Nanobody edits against a HicA family toxin

The surface this nanobody covers is a largely hydrophobic helical face, together with the loop and strand beside it. It belongs to a HicA family toxin of a type II toxin-antitoxin system from Hyphomicrobiales. All structures and outcomes here are computed, and none is measured in a laboratory.

Target sequence: MAGKVPLLEQMRRNPRADWTIDDIARLCTEHQIELETPSRGSHYKAISPHIAGHLTIPAARPIKTPYIRSLVMMIDVHLELRRQASLGD

Starting nanobody: EVQLLESGGGEVQPGGSLRLSCAASGFAISDYPMSWYRQAPGKQREWVSTIFDAGNTIYAESVKGRFTISRDNAKNTLYLQMSSLRAEDTAVYYCATLPYGSVRLGASYVDYWGQGTLVTVKP

Predicted structure:
Amino acid sequence: MAGKVPLLEQMRRNPRADWTIDDIARLCTEHQIELETPSRGSHYKAISPHIAGHLTIPAARPIKTPYIRSLVMMIDVHLELRRQASLGD
Amino acid sequence: EVQLLESGGGEVQPGGSLRLSCAASGFAISDYPMSWYRQAPGKQREWVSTIFDAGNTIYAESVKGRFTISRDNAKNTLYLQMSSLRAEDTAVYYCATLPYGSVRLGASYVDYWGQGTLVTVKP
């Protein structure tokens, strides 16, 4: 990735920054997380193929800090489970 | 001081049910994601379920449809309702949270663990 700090680490270090839905979409794409757009409103769903359930993200700007923290945690779990799944191949 | 105290473990027959509790003190569980993990004999600790501070829940595929994570914010207590238990669910179950008060300490790993509560599903 260009730059010296991965986006996931940037969000982990500073979840209070003015993160946007475009930032979240880039992060999700980078880590193969599906980001389901809402039919109305601003509630996006982040979905991992390795996790049952989803994280709902109210993306009206500014995106509230707890959702950034929760997304980082969900991605950490997703990456661990993805690693375990590839070892089982 | 942050404390997580698990209870509710025990011996059950296959197909049985148990409800695990995790009493938290030193922080409000409504403010942080809370998780259950488990460790079976001879295996690595594995993630089971998380309830996010916003109330969304996620589960490992192995427990989907059988386990339900919940919390009671007034009692500051996390729960895991387990049903349709199988021998492979035998493990020590731990509740867990991120470091109190800091996202900079929010590594991908849990920073606070309880002592654990043993669940044994008889063969």
């Amino acid at each position: 990735m260009a730059g010296k700090v991965p986006l996931l680490e940037q969000m982990r270090r500073n979840p209070r920054a003015d993160w946007t839905i475009d930032d979240i979409a880039r992060l999700c794409t980078e880590h193969q997380i599906e980001l389901e757009t809402p039919s109305r409103g601003s509630h996006y769903k982040a979905i991992s193929p390795h996790i049952a359930g989803h994280l709902t993200i109210p993306a009206a700007r500014p995106i509230k800090t707890p959702y950034i923290r929760s997304l980082v945690m969900m991605i950490d779990v997703h990456l661990e489970l993805r690693r375990q799944a590839s070892l089982g191949d | 001081e942050v404390q997580l105290l698990e209870s509710g473990g025990g011996e059950v027959q296959p197909g049985g049910s148990l409800r695990l509790s995790c009493a938290a003190s030193g922080f409000a569980i409504s403010d942080y994601p809370m998780s259950w993990y488990r460790q079976a004999p001879g295996k690595q600790r594995e993630w089971v379920s998380t309830i996010f501070d916003a109330g969304n829940t996620i589960y490992a595929e192995s427990v989907k449809g059988r386990f339900t994570i919940s919390r009671d914010n007034a009692k500051n207590t996390l729960y895991l309702q387990m049903s349709s238990l199988r021998a492979e669910d035998t493990a020590v179950y731990y509740c867990a949270t991120l470091p109190y008060g800091s996202v900079r300490l929010g590594a991908s790993y849990v920073d606070y663990w309880g002592q654990g509560t043993l669940v044994t599903v008889k063969p």

Residues are numbered sequentially along each chain, not by an antibody scheme. Each step edits the template, meaning the best nanobody so far, so edited residues always belong to the binder.

1. What does I58W+G106S do? I58 in CDR2 rests on target I51, G53 and H54, while G106 in CDR3 has no lasting contact. Result: The pair is computed to be unfavorable. No reliable binding arrangement emerges, possibly because tryptophan is too bulky to lie against the target loop.

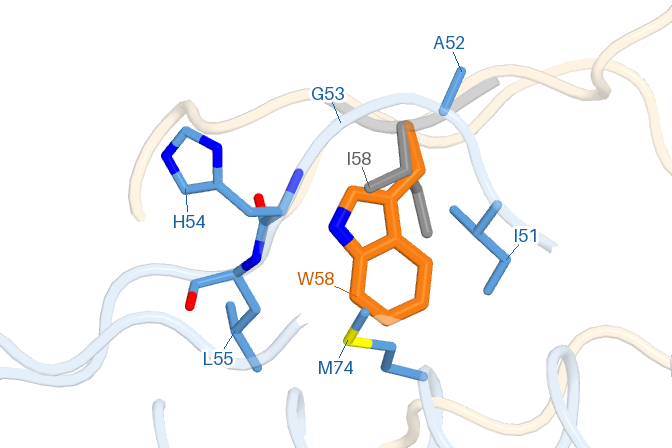
I58W overlaid on the template's pose near target I51, G53 and H54, with the old side chain gray, the new one orange and target residues blue. Here and below, any dashes link polar atoms that lie close in one sampled model; a bond that most other predictions lack is treated as absent in the text.

2. How does D53R+R104G fare? D53 in CDR2 hydrogen bonds to target S70, and R104 in CDR3 grazes target R12. Result: It comes out behind in the prediction, with the binder's placement uncertain. An arginine at 53 may be repelled by nearby target R69, though losing R104 could also matter.

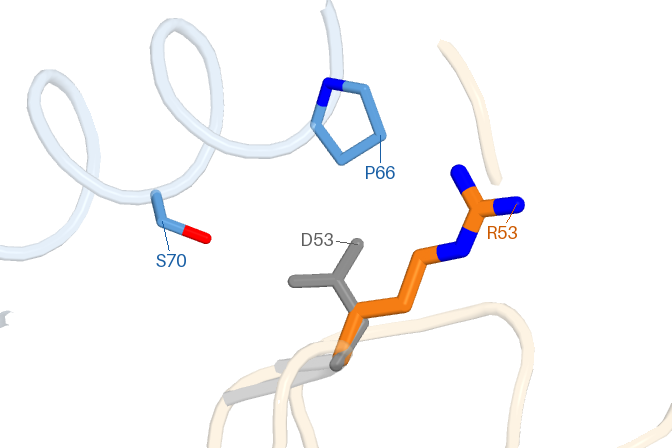
D53R beside target P66 and S70.

3. What follows from I58L+G106L? I58 lies against target I51, G53 and H54, and G106 lacks a regular partner. Result: The edits are predicted to be tolerated, with no clear gain, and the template stays. The binder shifts, putting L58 on target I51, H54 and M74, and L106 on target E80. Binder Y100 and V103 reach target R69 and M73 respectively, but binder D53 loses its hydrogen bond to target S70, so gains and losses may cancel.

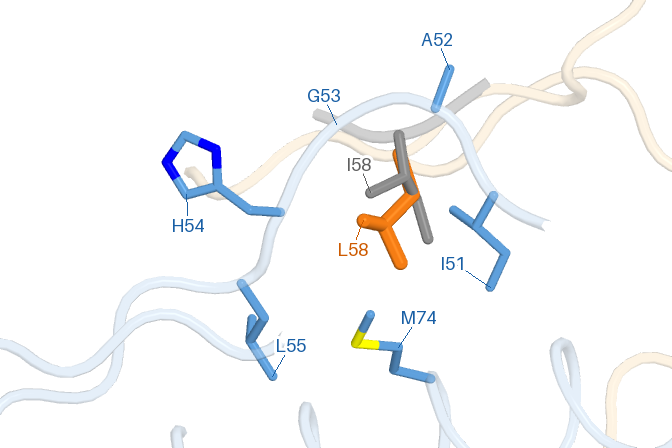
I58L among target I51, H54 and M74.

4. What is the effect of F52N+V103Y? F52 in CDR2 sits on target L55, S70 and M73, while V103 in CDR3 makes no consistent contact. Result: This variant is predicted to bind more weakly. It has no well-defined position, perhaps because polar asparagine is a poor cover for leucine and methionine.

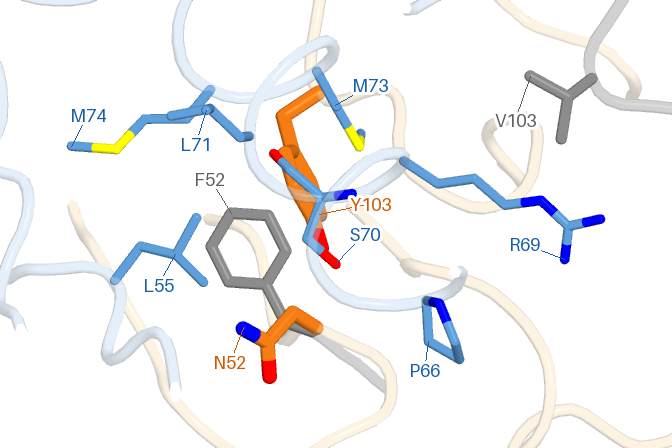
F52N+V103Y overlaid on the template's pose near target L55, R69, S70 and M73.

5. How does T57H+I58K compare? T57 in CDR2 brushes target A52, G53 and H54, and I58 leans on the same loop, including I51. Result: The combination is predicted to be harmful, and its contacts cannot be assigned reliably. Lysine may bring a charge where the loop favors a nonpolar neighbor.

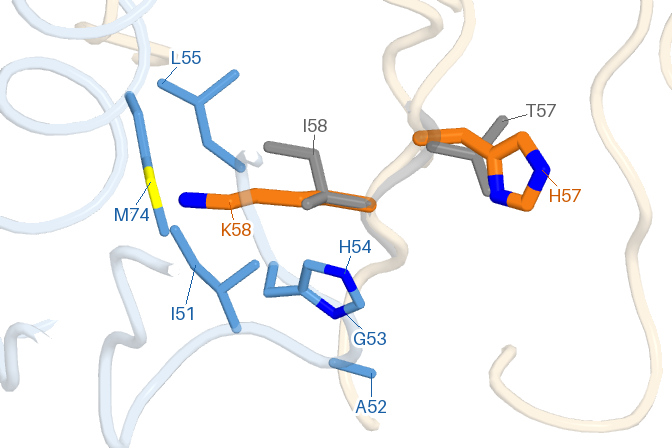
T57H+I58K overlaid on the template's pose along target I51 to L55.

6. What happens with F52Q+V103K? F52 covers target L55, S70 and M73, and V103 has no settled partner. Result: The variant comes out behind, with no dependable complex in the prediction. As in step 4, a polar amide at 52 seems ill suited to this patch, although both steps also edit 103.

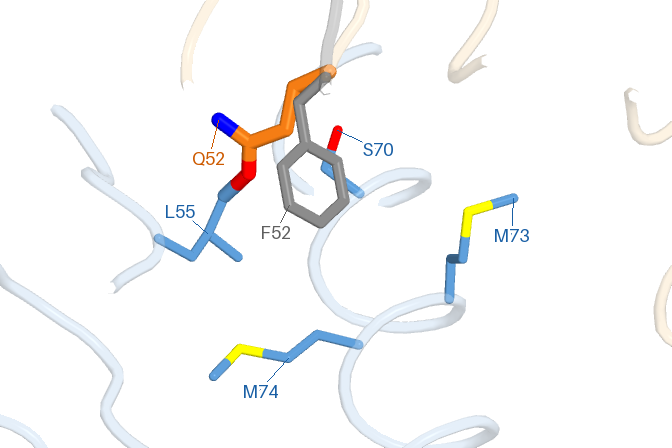
F52Q facing target L55, S70, M73 and M74.

7. What about F52L+L98N? F52 touches target L55, S70 and M73, whereas L98 in CDR3 has no persistent contact. Result: The pair is predicted to be highly advantageous and becomes the template. L52 meets target S70 and M73, and N98 finds no partner. Binder D53 now touches target R69, and binder D53 and A54 form backbone hydrogen bonds to target S70, replacing the earlier D53 bond. Binder I58 loses touch with target H54. The smaller hydrophobic side chain plausibly lets CDR2 settle against the helix, but neither edit is tested alone.

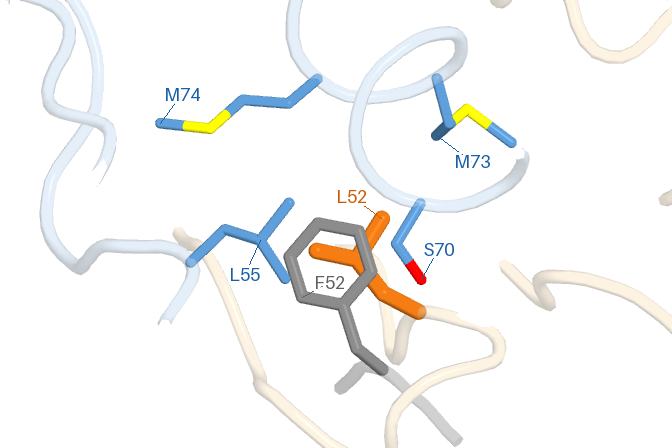
F52L facing target L55, S70, M73 and M74.

8. Where does Y59V+R104E lead? Y59 in CDR2 shares a backbone hydrogen bond with target A52. R104 now forms a salt bridge with target E9, touches target D76 and lies near the like charge of target R12. Result: The edits are computed to be strongly unfavorable, leaving the binding geometry unresolved. Reversing the charge near two acidic residues is a likely cause, and losing the tyrosine may contribute.

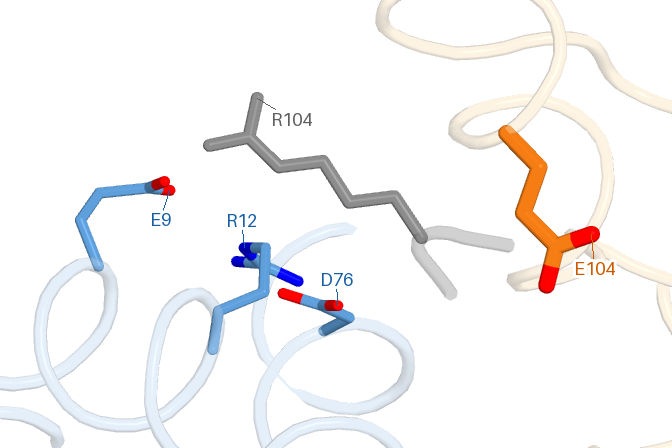
R104E overlaid on the template's pose near target E9, R12 and D76.

9. What does P33I+L52H change? P33 in CDR1 and L52 both contact target M73, and L52 also meets target S70. Result: The pair is predicted to be severely damaging. The binder cannot be placed reliably. Histidine again makes position 52 more polar, and removing proline may reshape CDR1.

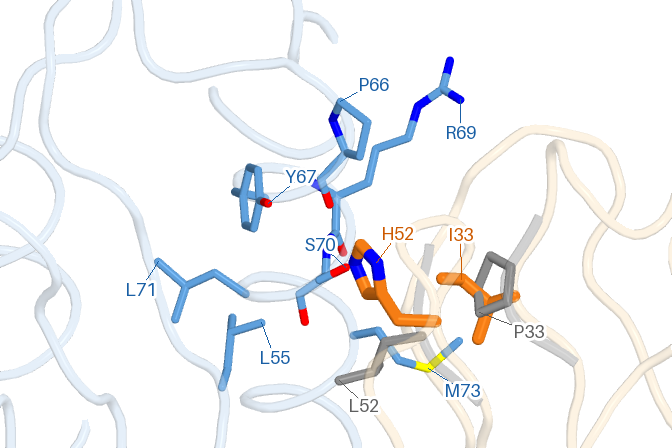
P33I+L52H overlaid on the template's pose around target L55, S70 and M73.

10. How does D53E+L105R turn out? D53 touches target P66, forms a salt bridge with target R69 and has a backbone hydrogen bond to target S70. L105 in CDR3 rests on target V77. Result: The variant is predicted to bind more tightly and becomes the template. E53 keeps the same contacts, while R105 has no stable partner. Binder Y109 gains contact with target D76, and binder D31 loses a backbone hydrogen bond to target R69. Glutamate's longer reach may suit the salt bridge, but the contacts do not clearly explain the gain.

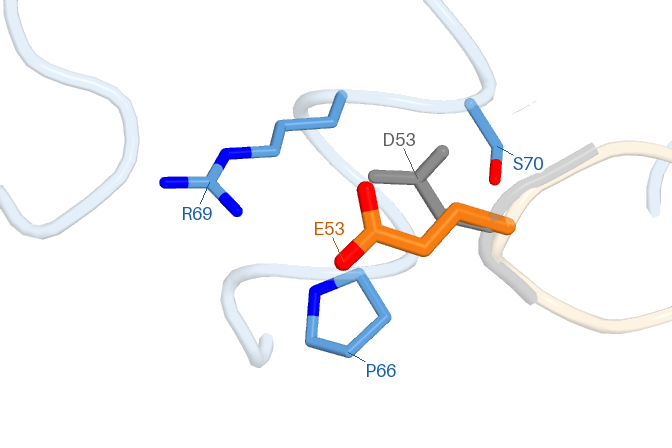
D53E beside target P66, R69 and S70.

11. What comes of L52F+P99R? L52 now lies on target L55, S70 and M73, and P99 in CDR3 has no lasting contact. Result: This design comes out far behind in the prediction. F52 touches target S70, M73 and M74, and R99 finds no partner. Binder E53 and A54 lose their backbone hydrogen bonds to target S70, and E53 no longer packs against target R69. This mirrors step 7 and suggests that the ring holds CDR2 off the helix, though losing the proline may also count.

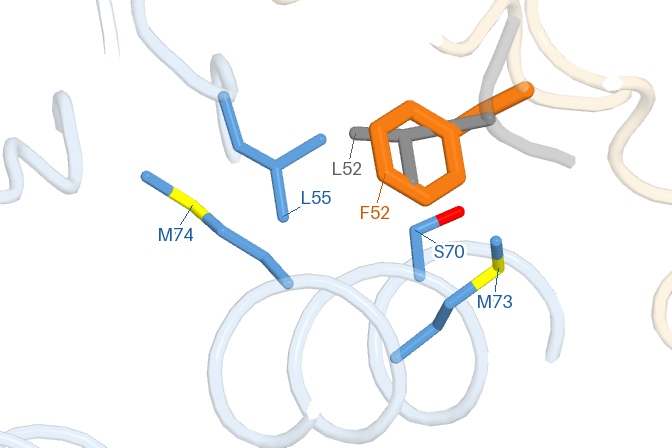
L52F facing target L55, S70, M73 and M74.

12. How does the template respond to N56H+Y109W? N56 in CDR2 hydrogen bonds to the backbone of target H54 and touches target L55. Y109 in CDR3 spans target M73, D76, V77 and E80. Result: Weaker binding is predicted. H56 touches target L55 and T56 and bonds to the T56 backbone instead, while W109 keeps only target M73 and V77. Either the moved bond or the narrower coverage of the helix could be responsible.

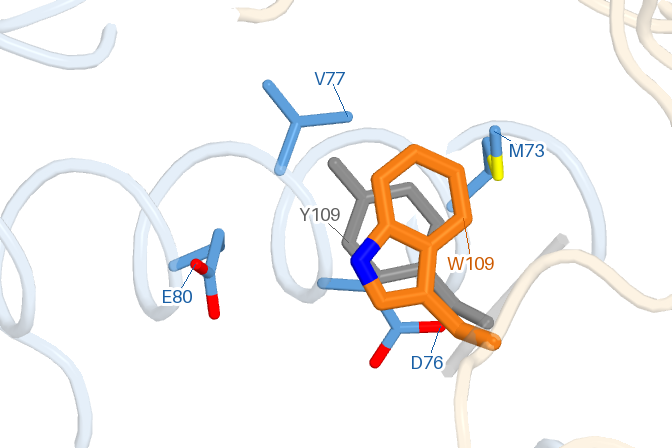
Y109W against target M73, D76, V77 and E80.

13. What does E53D+Y59V bring? E53 engages target P66, R69 and S70, and Y59 pairs backbones with target A52. Result: The edits are predicted to be very harmful. D53 gains a hydrogen bond to target S70 but lacks the salt bridge to target R69. V59 keeps the backbone bond and rests on target A52. Binder I58 reaches target M74, while binder N56 loses its bond to target H54. The lost polar links probably outweigh the additions.

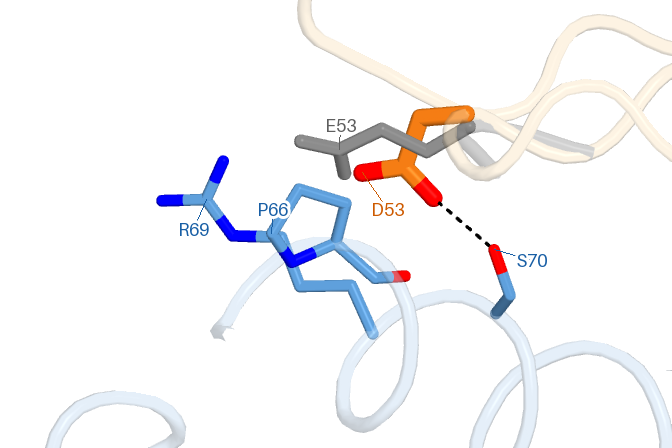
E53D beside target P66, R69 and S70.

14. And E53D+I58L? E53 has its salt bridge to target R69 and contacts with target P66 and S70, while I58 sits on target I51 and G53. Result: This pairing is computed to be unfavorable. D53 keeps the salt bridge but packs less on target R69, and trades its backbone bond to target S70 for another hydrogen bond. L58 adds target H54 and M74. Since I58L is tolerated in step 3, the shorter acid is the likelier cause.

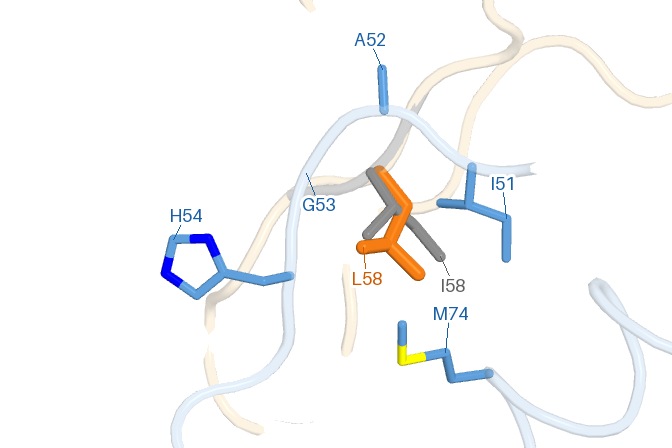
I58L among target I51, G53, H54 and M74.

15. What is the outcome of T50I+I58F? T50 in CDR2 only skims target M73, and I58 contacts target I51 and G53. Result: The variant is predicted to bind much more weakly and has no trustworthy docking position. As in step 1, an aromatic side chain at 58 may crowd the loop, although T50I could share the blame.

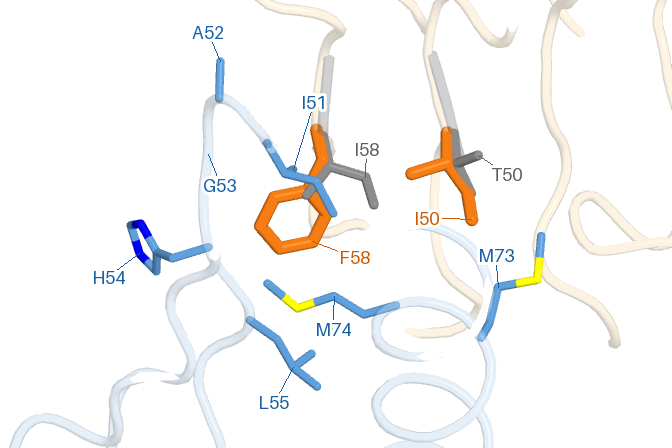
T50I+I58F overlaid on the template's pose near target I51, G53 and M73.

16. How does S35F+Y109R perform? S35 in CDR1 lightly touches target M73, and Y109 lies across target M73, D76, V77 and E80. Result: The prediction puts it far behind, with no clear binding mode. Despite the nearby acids, arginine may not replace a ring on methionine and valine, and phenylalanine may not fit at 35.

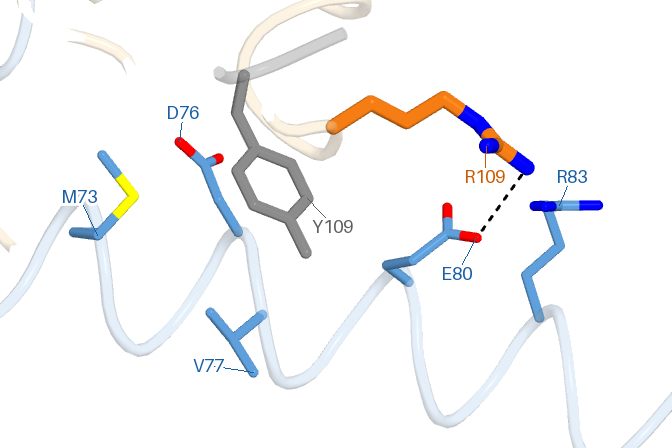
Y109R near target M73, D76, V77 and E80.

The best design is the template from step 10, carrying F52L+D53E+L98N+L105R. It comes out far ahead of the starting nanobody in the prediction, and its interface is modelled with confidence.

Final sequence: EVQLLESGGGEVQPGGSLRLSCAASGFAISDYPMSWYRQAPGKQREWVSTILEAGNTIYAESVKGRFTISRDNAKNTLYLQMSSLRAEDTAVYYCATNPYGSVRRGASYVDYWGQGTLVTVKP

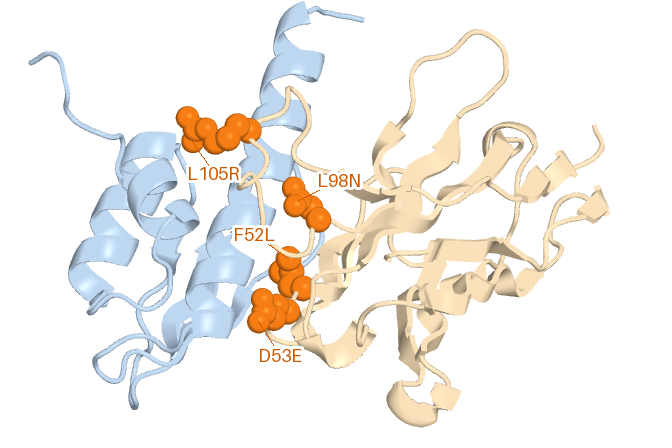
The whole final complex, with the target pale blue, the binder pale orange and side chains that differ from the start as orange spheres.

The predictions favor a binder whose CDR2 fits closely against this target, though paired edits make each preference an inference. Position 52 suits a medium-sized aliphatic side chain, leucine, on target L55, S70 and M73. Position 53 suits an acid, preferably glutamate, opposite target R69, with binder E53 and A54 making backbone hydrogen bonds to target S70. Along the target loop, the favored arrangement has isoleucine at 58, with binder N56 and Y59 bonded to the backbone of target H54 and A52 respectively.

Around this core, binder P33 covers target M73, framework W47 covers target I51, V77 and L81, and framework K64 meets target A52. In CDR3, S102 hydrogen bonds to target R12, and tyrosine at 109 spans the target helix from M73 to E80. The predictions argue against polar residues or phenylalanine at binder position 52, arginine at 53, aromatic residues or lysine at 58, valine at 59, glycine or glutamate at 104, and tryptophan or arginine at 109.